Q: What is the target, and where does the binder sit?

A: It is bS6, a small ribosomal subunit protein from an unclassified Chloroflexota bacterium. The binder, a nanobody, is modelled against its beta sheet and the neighbouring loops and helix. All structures and binding changes here are computed, with no measurement to confirm them.

Q: The target sequence is: MANRPYELMYLIQPGADEERLGAVSERIQSTITSLGGAVQKVVPPVRRRLAYEIGRHREGQYQVMEFTLPTEQARELDRTIKLTEDILRHLVVRRDGSKKEG

The starting nanobody is: QLQLVESGGGLVQAGGSLRLSCTASGRALLMGWFRQGPGKEREFVARIFVATGVTYYADSVKGRFTISRDNAKNTLYLQMNSLKSEDTAVYYCAAIAPGGVVGENNFPSWGKGTRVTVSS

A model of the two together, with the target as the first chain:
Amino acid sequence: MANRPYELMYLIQPGADEERLGAVSERIQSTITSLGGAVQKVVPPVRRRLAYEIGRHREGQYQVMEFTLPTEQARELDRTIKLTEDILRHLVVRRDGSKKEG
Amino acid sequence: QLQLVESGGGLVQAGGSLRLSCTASGRALLMGWFRQGPGKEREFVARIFVATGVTYYADSVKGRFTISRDNAKNTLYLQMNSLKSEDTAVYYCAAIAPGGVVGENNFPSWGKGTRVTVSS
Repeated sequence: MANRPYELMYLIQPGADEERLGAVSERIQSTITSLGGAVQKVVPPVRRRLAYEIGRHREGQYQVMEFTLPTEQARELDRTIKLTEDILRHLVVRRDGSKKEG
Repeated sequence: QLQLVESGGGLVQAGGSLRLSCTASGRALLMGWFRQGPGKEREFVARIFVATGVTYYADSVKGRFTISRDNAKNTLYLQMNSLKSEDTAVYYCAAIAPGGVVGENNFPSWGKGTRVTVSS
């Protein structure tokens, strides 16, 4: 039930233009807020030569988001990202080691 | 499930350097190093997103340790400089192969570890 901090990294196909990159970002941010989360930071997309091919691609654009989300909603966010056509790979990381010392 | 094999641990004097290696049996999305010191819980050290090379470090090692990969050898490295006695630990390589949701301290694949002892 508690909102937890998360980090999302996703890779976008290199052929996506600025409008398409924006649409993907907006969809993900909207999904986060609709699930009861809050977007904390959106790092602009960066084009990167990949360390190895992913599918047929040797380059990609990656984007990082930091956000909070109710823990029980992480699966639904993951599912929405998996259904996003332009996204080649993604990973959602829950921050477990951020417990404050009492 | 990925097989991960660490090497490069040993005895080193405080202030010294050591490089750990981890060979993986297949590809991963995220790889990292964790450590467990005497009487302590396992703690995060560093991680790298394999495809992009983007890294993240625990505050306690930032500036002293460098995580990297050799893609041709499918090998993860941890260069440890300016070692301190509190860096004494068993160091574990860990990896996440499938995409999805993971906990920062709960990777699905782990090596058996390599021991690092820093003497003063």

Numbering is sequential along each chain, not by an antibody scheme. Binder Gly99 grazes target His90 and Leu91, while binder Asn106 has no steady contact. Assume we mutate glycine 99 to serine and asparagine 106 to aspartate. Is binding predicted to drop?

A: No, it's predicted to rise, and this becomes the working design. Ser99 rests against target His90 and hydrogen-bonds to its backbone, while Asp106 stays unengaged. Serine may anchor the loop, but the pose also shifts and neither mutation is isolated.

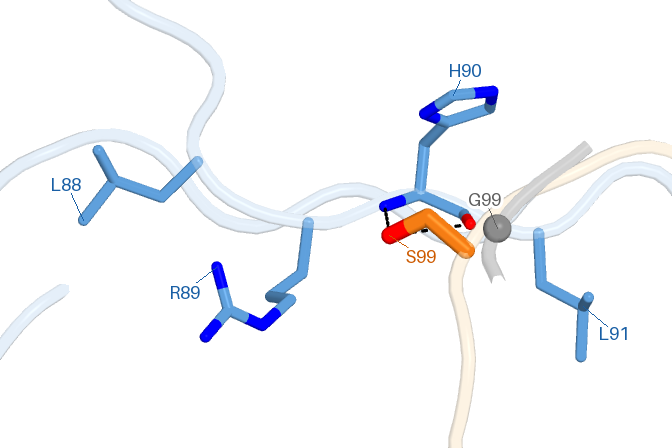
Glycine 99 to serine near target His90 and Leu91, with the old residue gray, the new orange and the target blue. Only one of the repeated predictions is pictured each time, with dashes for its possible hydrogen bonds; the text counts only contacts that most of the models share.

Q: Binder Val102 lies on target Leu91 and Val93 and pairs backbones with Val92 and Arg94. Binder Glu104 hydrogen-bonds to the backbone of target Asp96 and Gly97. Would valine 102 to glutamate with glutamate 104 to tyrosine hurt binding?

A: Yes, it's predicted to hurt, so neither is kept. In a different pose, Glu102 forms a salt bridge with target Arg89, and Tyr104 meets target Ala74, Asp78 and Val92. A charge probably suits valine's hydrophobic spot poorly.

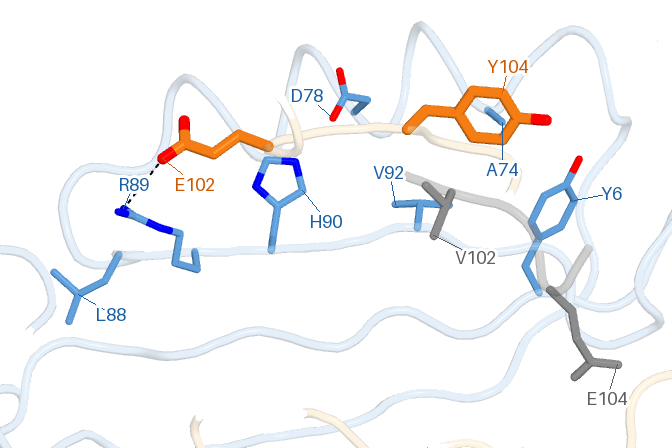
Valine 102 to glutamate and glutamate 104 to tyrosine near target Asp78 and Arg89, with the old binder overlaid on the new pose.

Q: Binder Thr52 touches target Val46, Tyr62 and Val64, and binder Gly100 pairs backbones with target His90 and Val92. Does the variant with threonine 52 to tyrosine and glycine 100 to isoleucine hold on more tightly?

A: Seemingly not; its predicted grip loosens greatly, and it is set aside. No reliable pose emerges, so crowding by either larger side chain is only a guess.

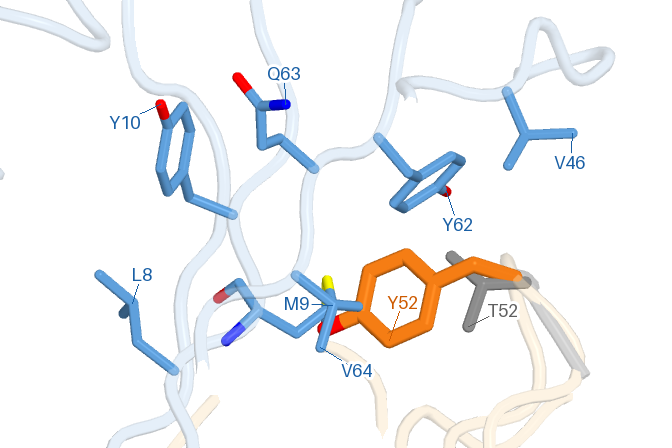
Threonine 52 to tyrosine, overlaid on the earlier pose, near target Val46, Tyr62 and Val64.

Q: Assume serine 99 to glycine and glycine 100 to asparagine, where both old residues hydrogen-bond to target His90. Is binding predicted to drop?

A: Yes, sharply, and the working design stands. Again the binder cannot be placed with confidence. Losing the serine hydroxyl while restricting the backbone at 100 may unsettle the loop.

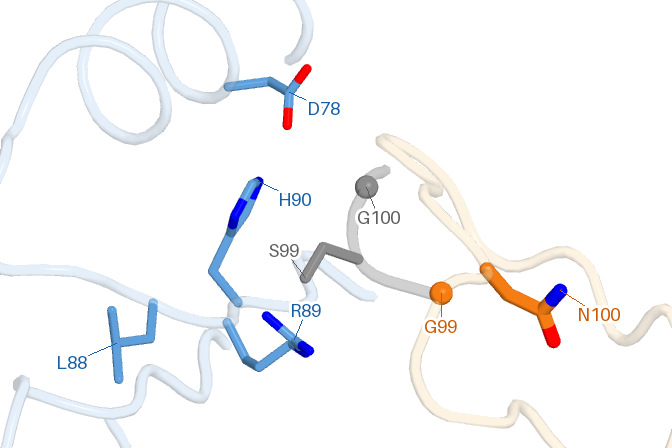
Serine 99 to glycine and glycine 100 to asparagine, overlaid on the earlier pose, near target Asp78 and His90.

Q: Binder Phe49 covers target Glu7, Met9, Val64, Leu91 and Val93, and binder Val54 also touches that Val64. Would phenylalanine 49 to glycine with valine 54 to threonine hurt?

A: Yes, it's predicted to hurt, and both are dropped. The pose shifts, Gly49 makes no lasting contact, and Thr54 only brushes target Tyr62. Removing the ring probably leaves a hydrophobic patch of the sheet poorly covered.

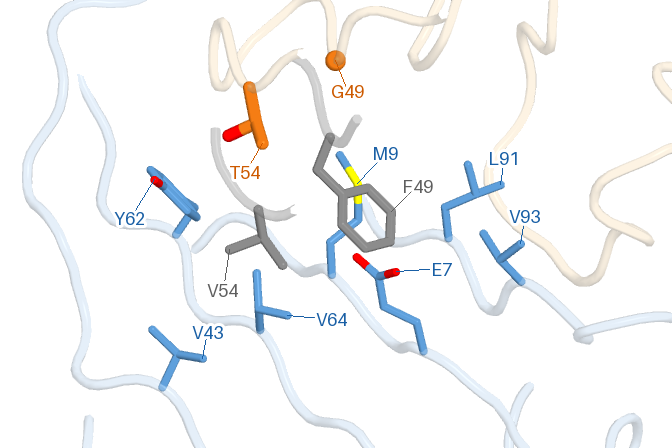
Phenylalanine 49 to glycine and valine 54 to threonine near target Met9, Tyr62 and Val64.

Q: Binder Ile96 leans on target Leu91, and Gly100 has its backbone bonds. Does isoleucine 96 to leucine with glycine 100 to arginine give a tighter hold?

A: Seemingly not; the computed hold is far looser, so neither stays. With no trustworthy pose, contacts cannot say which mutation is responsible.

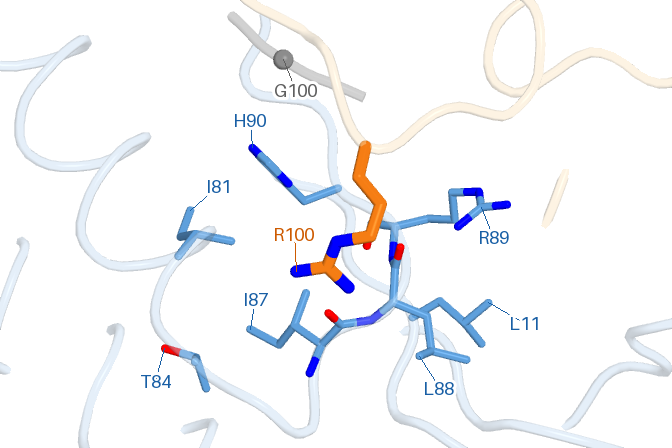
Glycine 100 to arginine, overlaid on the earlier pose, near target Ile81, Leu88 and His90.

Q: Assume instead isoleucine 96 to valine with proline 98 to glutamate. The isoleucine rests on target Leu91, which the proline only skims. Is binding predicted to drop?

A: No, it's predicted to rise, and both join the working design. Each new residue just grazes Leu91, but the pose shifts. Binder Ala51 pairs backbones with target Ala51, and the backbone of binder Ala28 bonds to target Tyr52. The gain may come from this reseating.

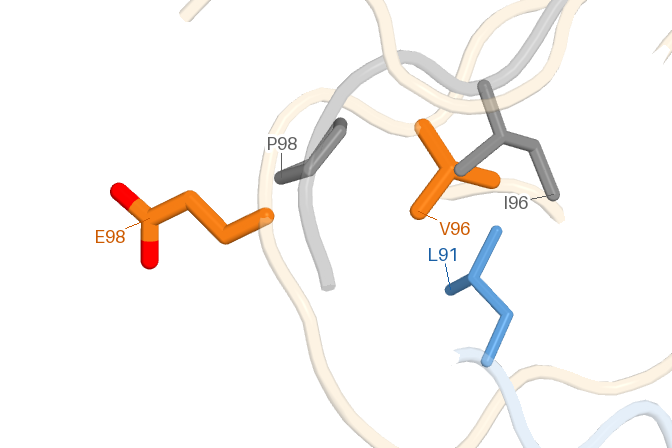
Isoleucine 96 to valine and proline 98 to glutamate beside target Leu91.

Q: Binder Gly100 still pairs with target His90 and Val92, and binder Gly103 skims target Arg94. Would glycine 100 to arginine with glycine 103 to lysine hurt?

A: No, no real effect is predicted, and the working design is unchanged. Arg100 keeps only the Val92 bond, and Lys103 lies against Arg94 despite their like charges. Arginine can evidently fit at 100, perhaps depending on the pose or its neighbours.

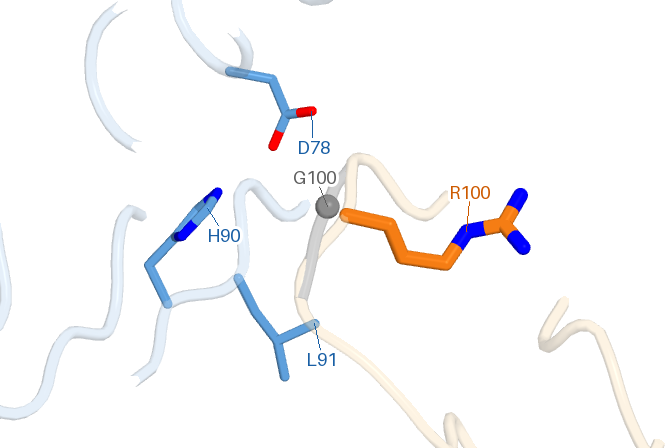
Glycine 100 to arginine near target Asp78, His90 and Leu91.

Q: Binder Arg47 forms a salt bridge with target Glu7, close to Arg95. Binder Glu104 touches that Arg95 and pairs backbones with target Arg94. Does arginine 47 to lysine with glutamate 104 to glycine tighten the grip?

A: Seemingly not; the modelled grip stays similar, and neither is adopted. Lys47 preserves the salt bridge and Gly104 the backbone pairing, which probably explains the tolerance.

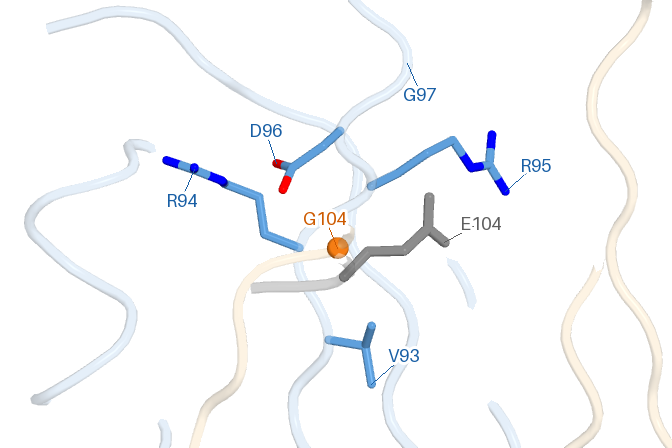
Glutamate 104 to glycine near target Arg94, Arg95 and Asp96.

Q: Assume serine 99 to glycine and glycine 103 to asparagine. The serine bonds to target His90, and the glycine skims target Arg94. Is binding predicted to drop?

A: No, it's predicted to stay level, and the working design stands. Gly99 loses the hydrogen bond, and Asn103 hardly meets Arg94. The serine's bond therefore seems dispensable in this setting.

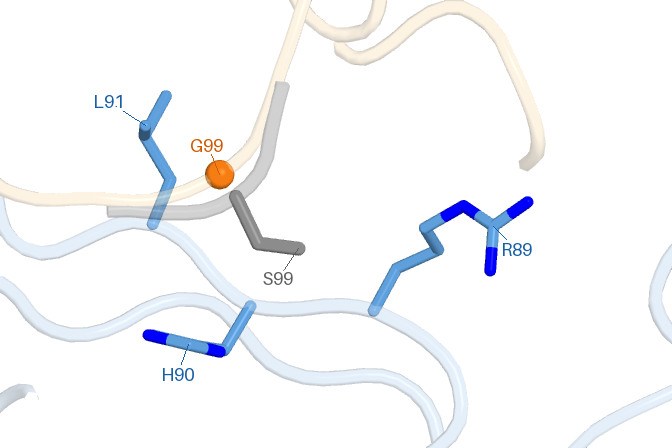
Serine 99 to glycine near target Arg89, His90 and Leu91.

Q: What about glycine 100 to tyrosine, at the backbone pairing, with glycine 103 to threonine, beside target Arg94? Does that variant hold on more tightly?

A: Seemingly not; its predicted grip is much looser, and it is discarded. Tyr100 loses both backbone bonds and merely brushes target Asp78, Leu91 and Val92, while Thr103 grazes target Val93 and Arg94. The ring may keep the loop from reaching the strand.

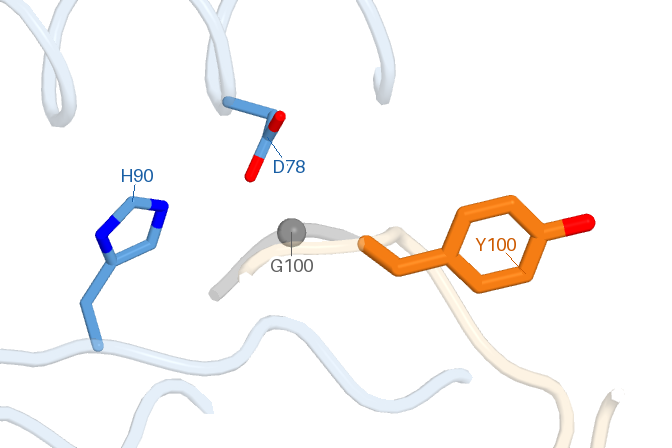
Glycine 100 to tyrosine near target Asp78 and His90.

Q: Binder Val54 sits on target Tyr62, and binder Glu104 lies along target Arg94 and Arg95. Would valine 54 to isoleucine with glutamate 104 to aspartate hurt?

A: No, little effect is expected, and neither is carried forward. Both keep those contacts, with Ile54 adding target Arg48 and Asp104 a bond to the backbone of target Gly97. These conservative swaps seem to do much the same job.

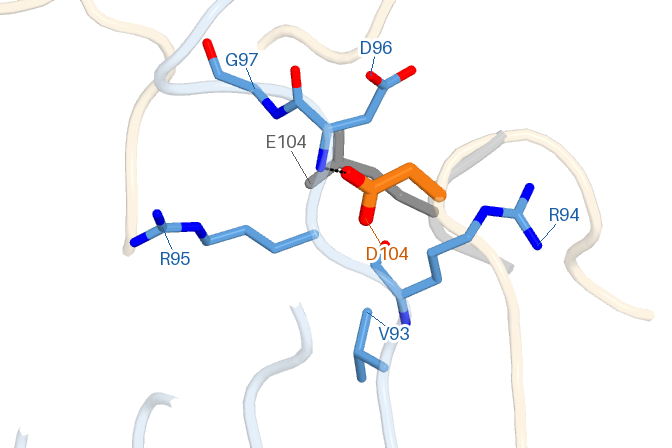
Glutamate 104 to aspartate near target Arg94, Arg95 and Gly97.

Q: Binder Val96 lightly touches target Leu91, and binder Gly100 pairs with target His90 and Val92. Does valine 96 to alanine with glycine 100 to alanine hold more tightly?

A: Seemingly not; the computed grip loosens greatly, so both are left behind. Ala96 has no steady contact, Ala100 keeps only the Val92 bond, and binder Ala28 loses its bond to target Tyr52. Arginine at 100 lost the same His90 bond without a penalty, so the contacts don't fully explain this.

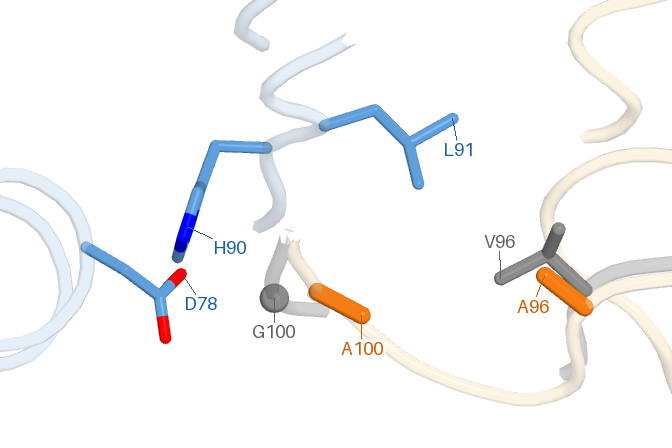
Valine 96 to alanine and glycine 100 to alanine near target Asp78, His90 and Leu91.

Q: Assume valine 101 to leucine and glutamate 104 to glutamine. The valine nestles among target Ala74, Asp78 and Val92, and the glutamate meets target Arg94 and Arg95. Is binding predicted to drop?

A: No, it's predicted to stay level, and neither is kept. In a shifted pose, Leu101 adds target Arg75, and Gln104 bonds to the backbone of target Arg95 and Asp96. Losses elsewhere, including the pairing with target Ala51, may offset these gains.

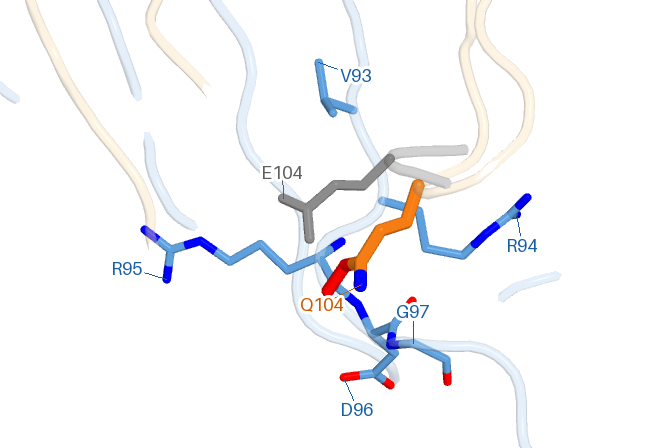
Glutamate 104 to glutamine near target Arg94, Arg95 and Asp96.

Q: Binder Leu30 touches target Leu91. Binder Ala51 pairs with target Ala51 and touches target Tyr52. Would leucine 30 to tyrosine with alanine 51 to tyrosine hurt?

A: No, it's actually predicted to help, and both enter the working design. Tyr30 spans target Met9 and Leu91. Tyr51 keeps the backbone bond and lies against target Leu11, Leu50, Tyr52 and Ile54. Binder Asn71 and Asn74 also gain hydrogen bonds to that Tyr52. The rings probably cover hydrophobic surface that the smaller residues cannot reach.

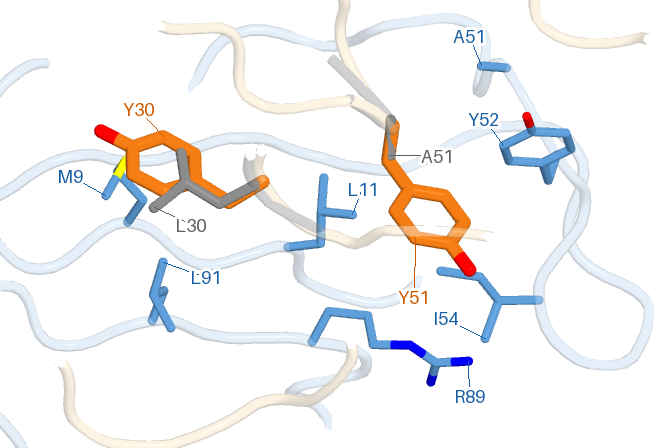
Leucine 30 to tyrosine and alanine 51 to tyrosine near target Met9, Leu11, Tyr52 and Leu91.

Q: Binder Arg27 rests on target Tyr52, and binder Thr52 on target Leu11, Arg48 and Tyr62. Does arginine 27 to aspartate with threonine 52 to phenylalanine tighten the hold?

A: Seemingly not; the predicted hold is far weaker, and the working design stands. Asp27 scarcely reaches Tyr52. Phe52 adds target Leu50, Gly60 and Gln61, but binder Phe49 loses target Leu11 and Tyr62, and binder Tyr30 loses target Met9. The new ring may displace its neighbours, though the charge reversal could also matter.

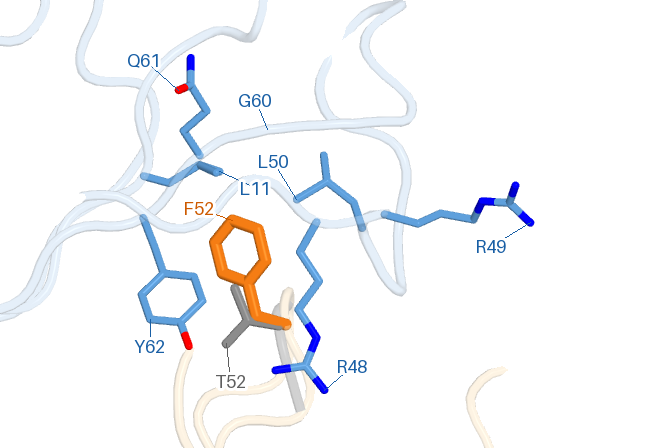
Threonine 52 to phenylalanine near target Leu11, Arg48 and Tyr62.

Q: Assume tyrosine 51 to threonine and glutamate 104 to glutamine. The tyrosine covers target Leu11, Leu50, Tyr52 and Ile54, and the glutamate now forms a salt bridge with target Arg95. Is binding predicted to drop?

A: Yes, it's predicted to drop, so neither is retained. Thr51 keeps just the backbone bond and target Tyr52, while Gln104 trades the salt bridge for a hydrogen bond. Glutamine's earlier tolerance points toward the lost ring, without isolating it.

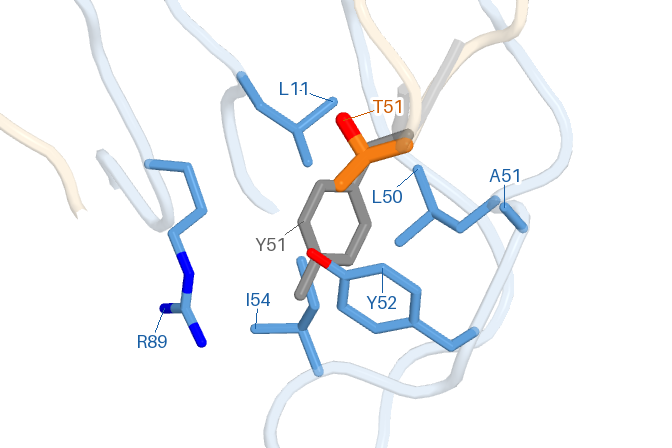
Tyrosine 51 to threonine near target Leu11, Leu50, Tyr52 and Ile54.

Q: Which design comes out best overall?

A: The one combining leucine 30 to tyrosine, alanine 51 to tyrosine, isoleucine 96 to valine, proline 98 to glutamate, glycine 99 to serine and asparagine 106 to aspartate. It is predicted to bind far better than the start, with a confidently modelled interface.

Its sequence is: QLQLVESGGGLVQAGGSLRLSCTASGRALYMGWFRQGPGKEREFVARIFVYTGVTYYADSVKGRFTISRDNAKNTLYLQMNSLKSEDTAVYYCAAVAESGVVGENDFPSWGKGTRVTVSS

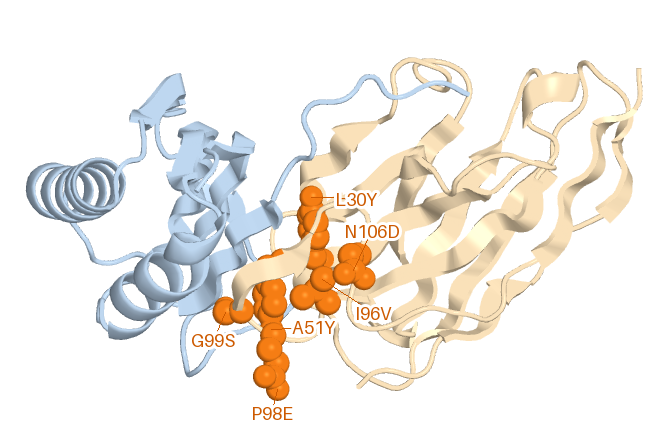
The whole final complex, with the target pale blue, the binder pale orange and side chains that differ from the start as orange spheres.

Q: What does this target want from a binder?

A: The predictions favor aromatic side chains at binder positions 30, 49 and 51, covering target Met9, Leu11, Leu91 and the loop around Tyr52. They also favor backbone pairing from binder 100, 102 and 104 to target Val92 and Arg94, with glycine safest at 100 and aliphatic residues at 101 and 102. Either arginine or lysine at binder 47 can meet target Glu7, and binder 104 accepts several side chains.

They disfavor stripping the rings at 49 or 51, adding a ring at 52, placing an acid at 27 or 102 and, usually, replacing Gly100. Because the mutations come in pairs, each of these preferences remains an inference.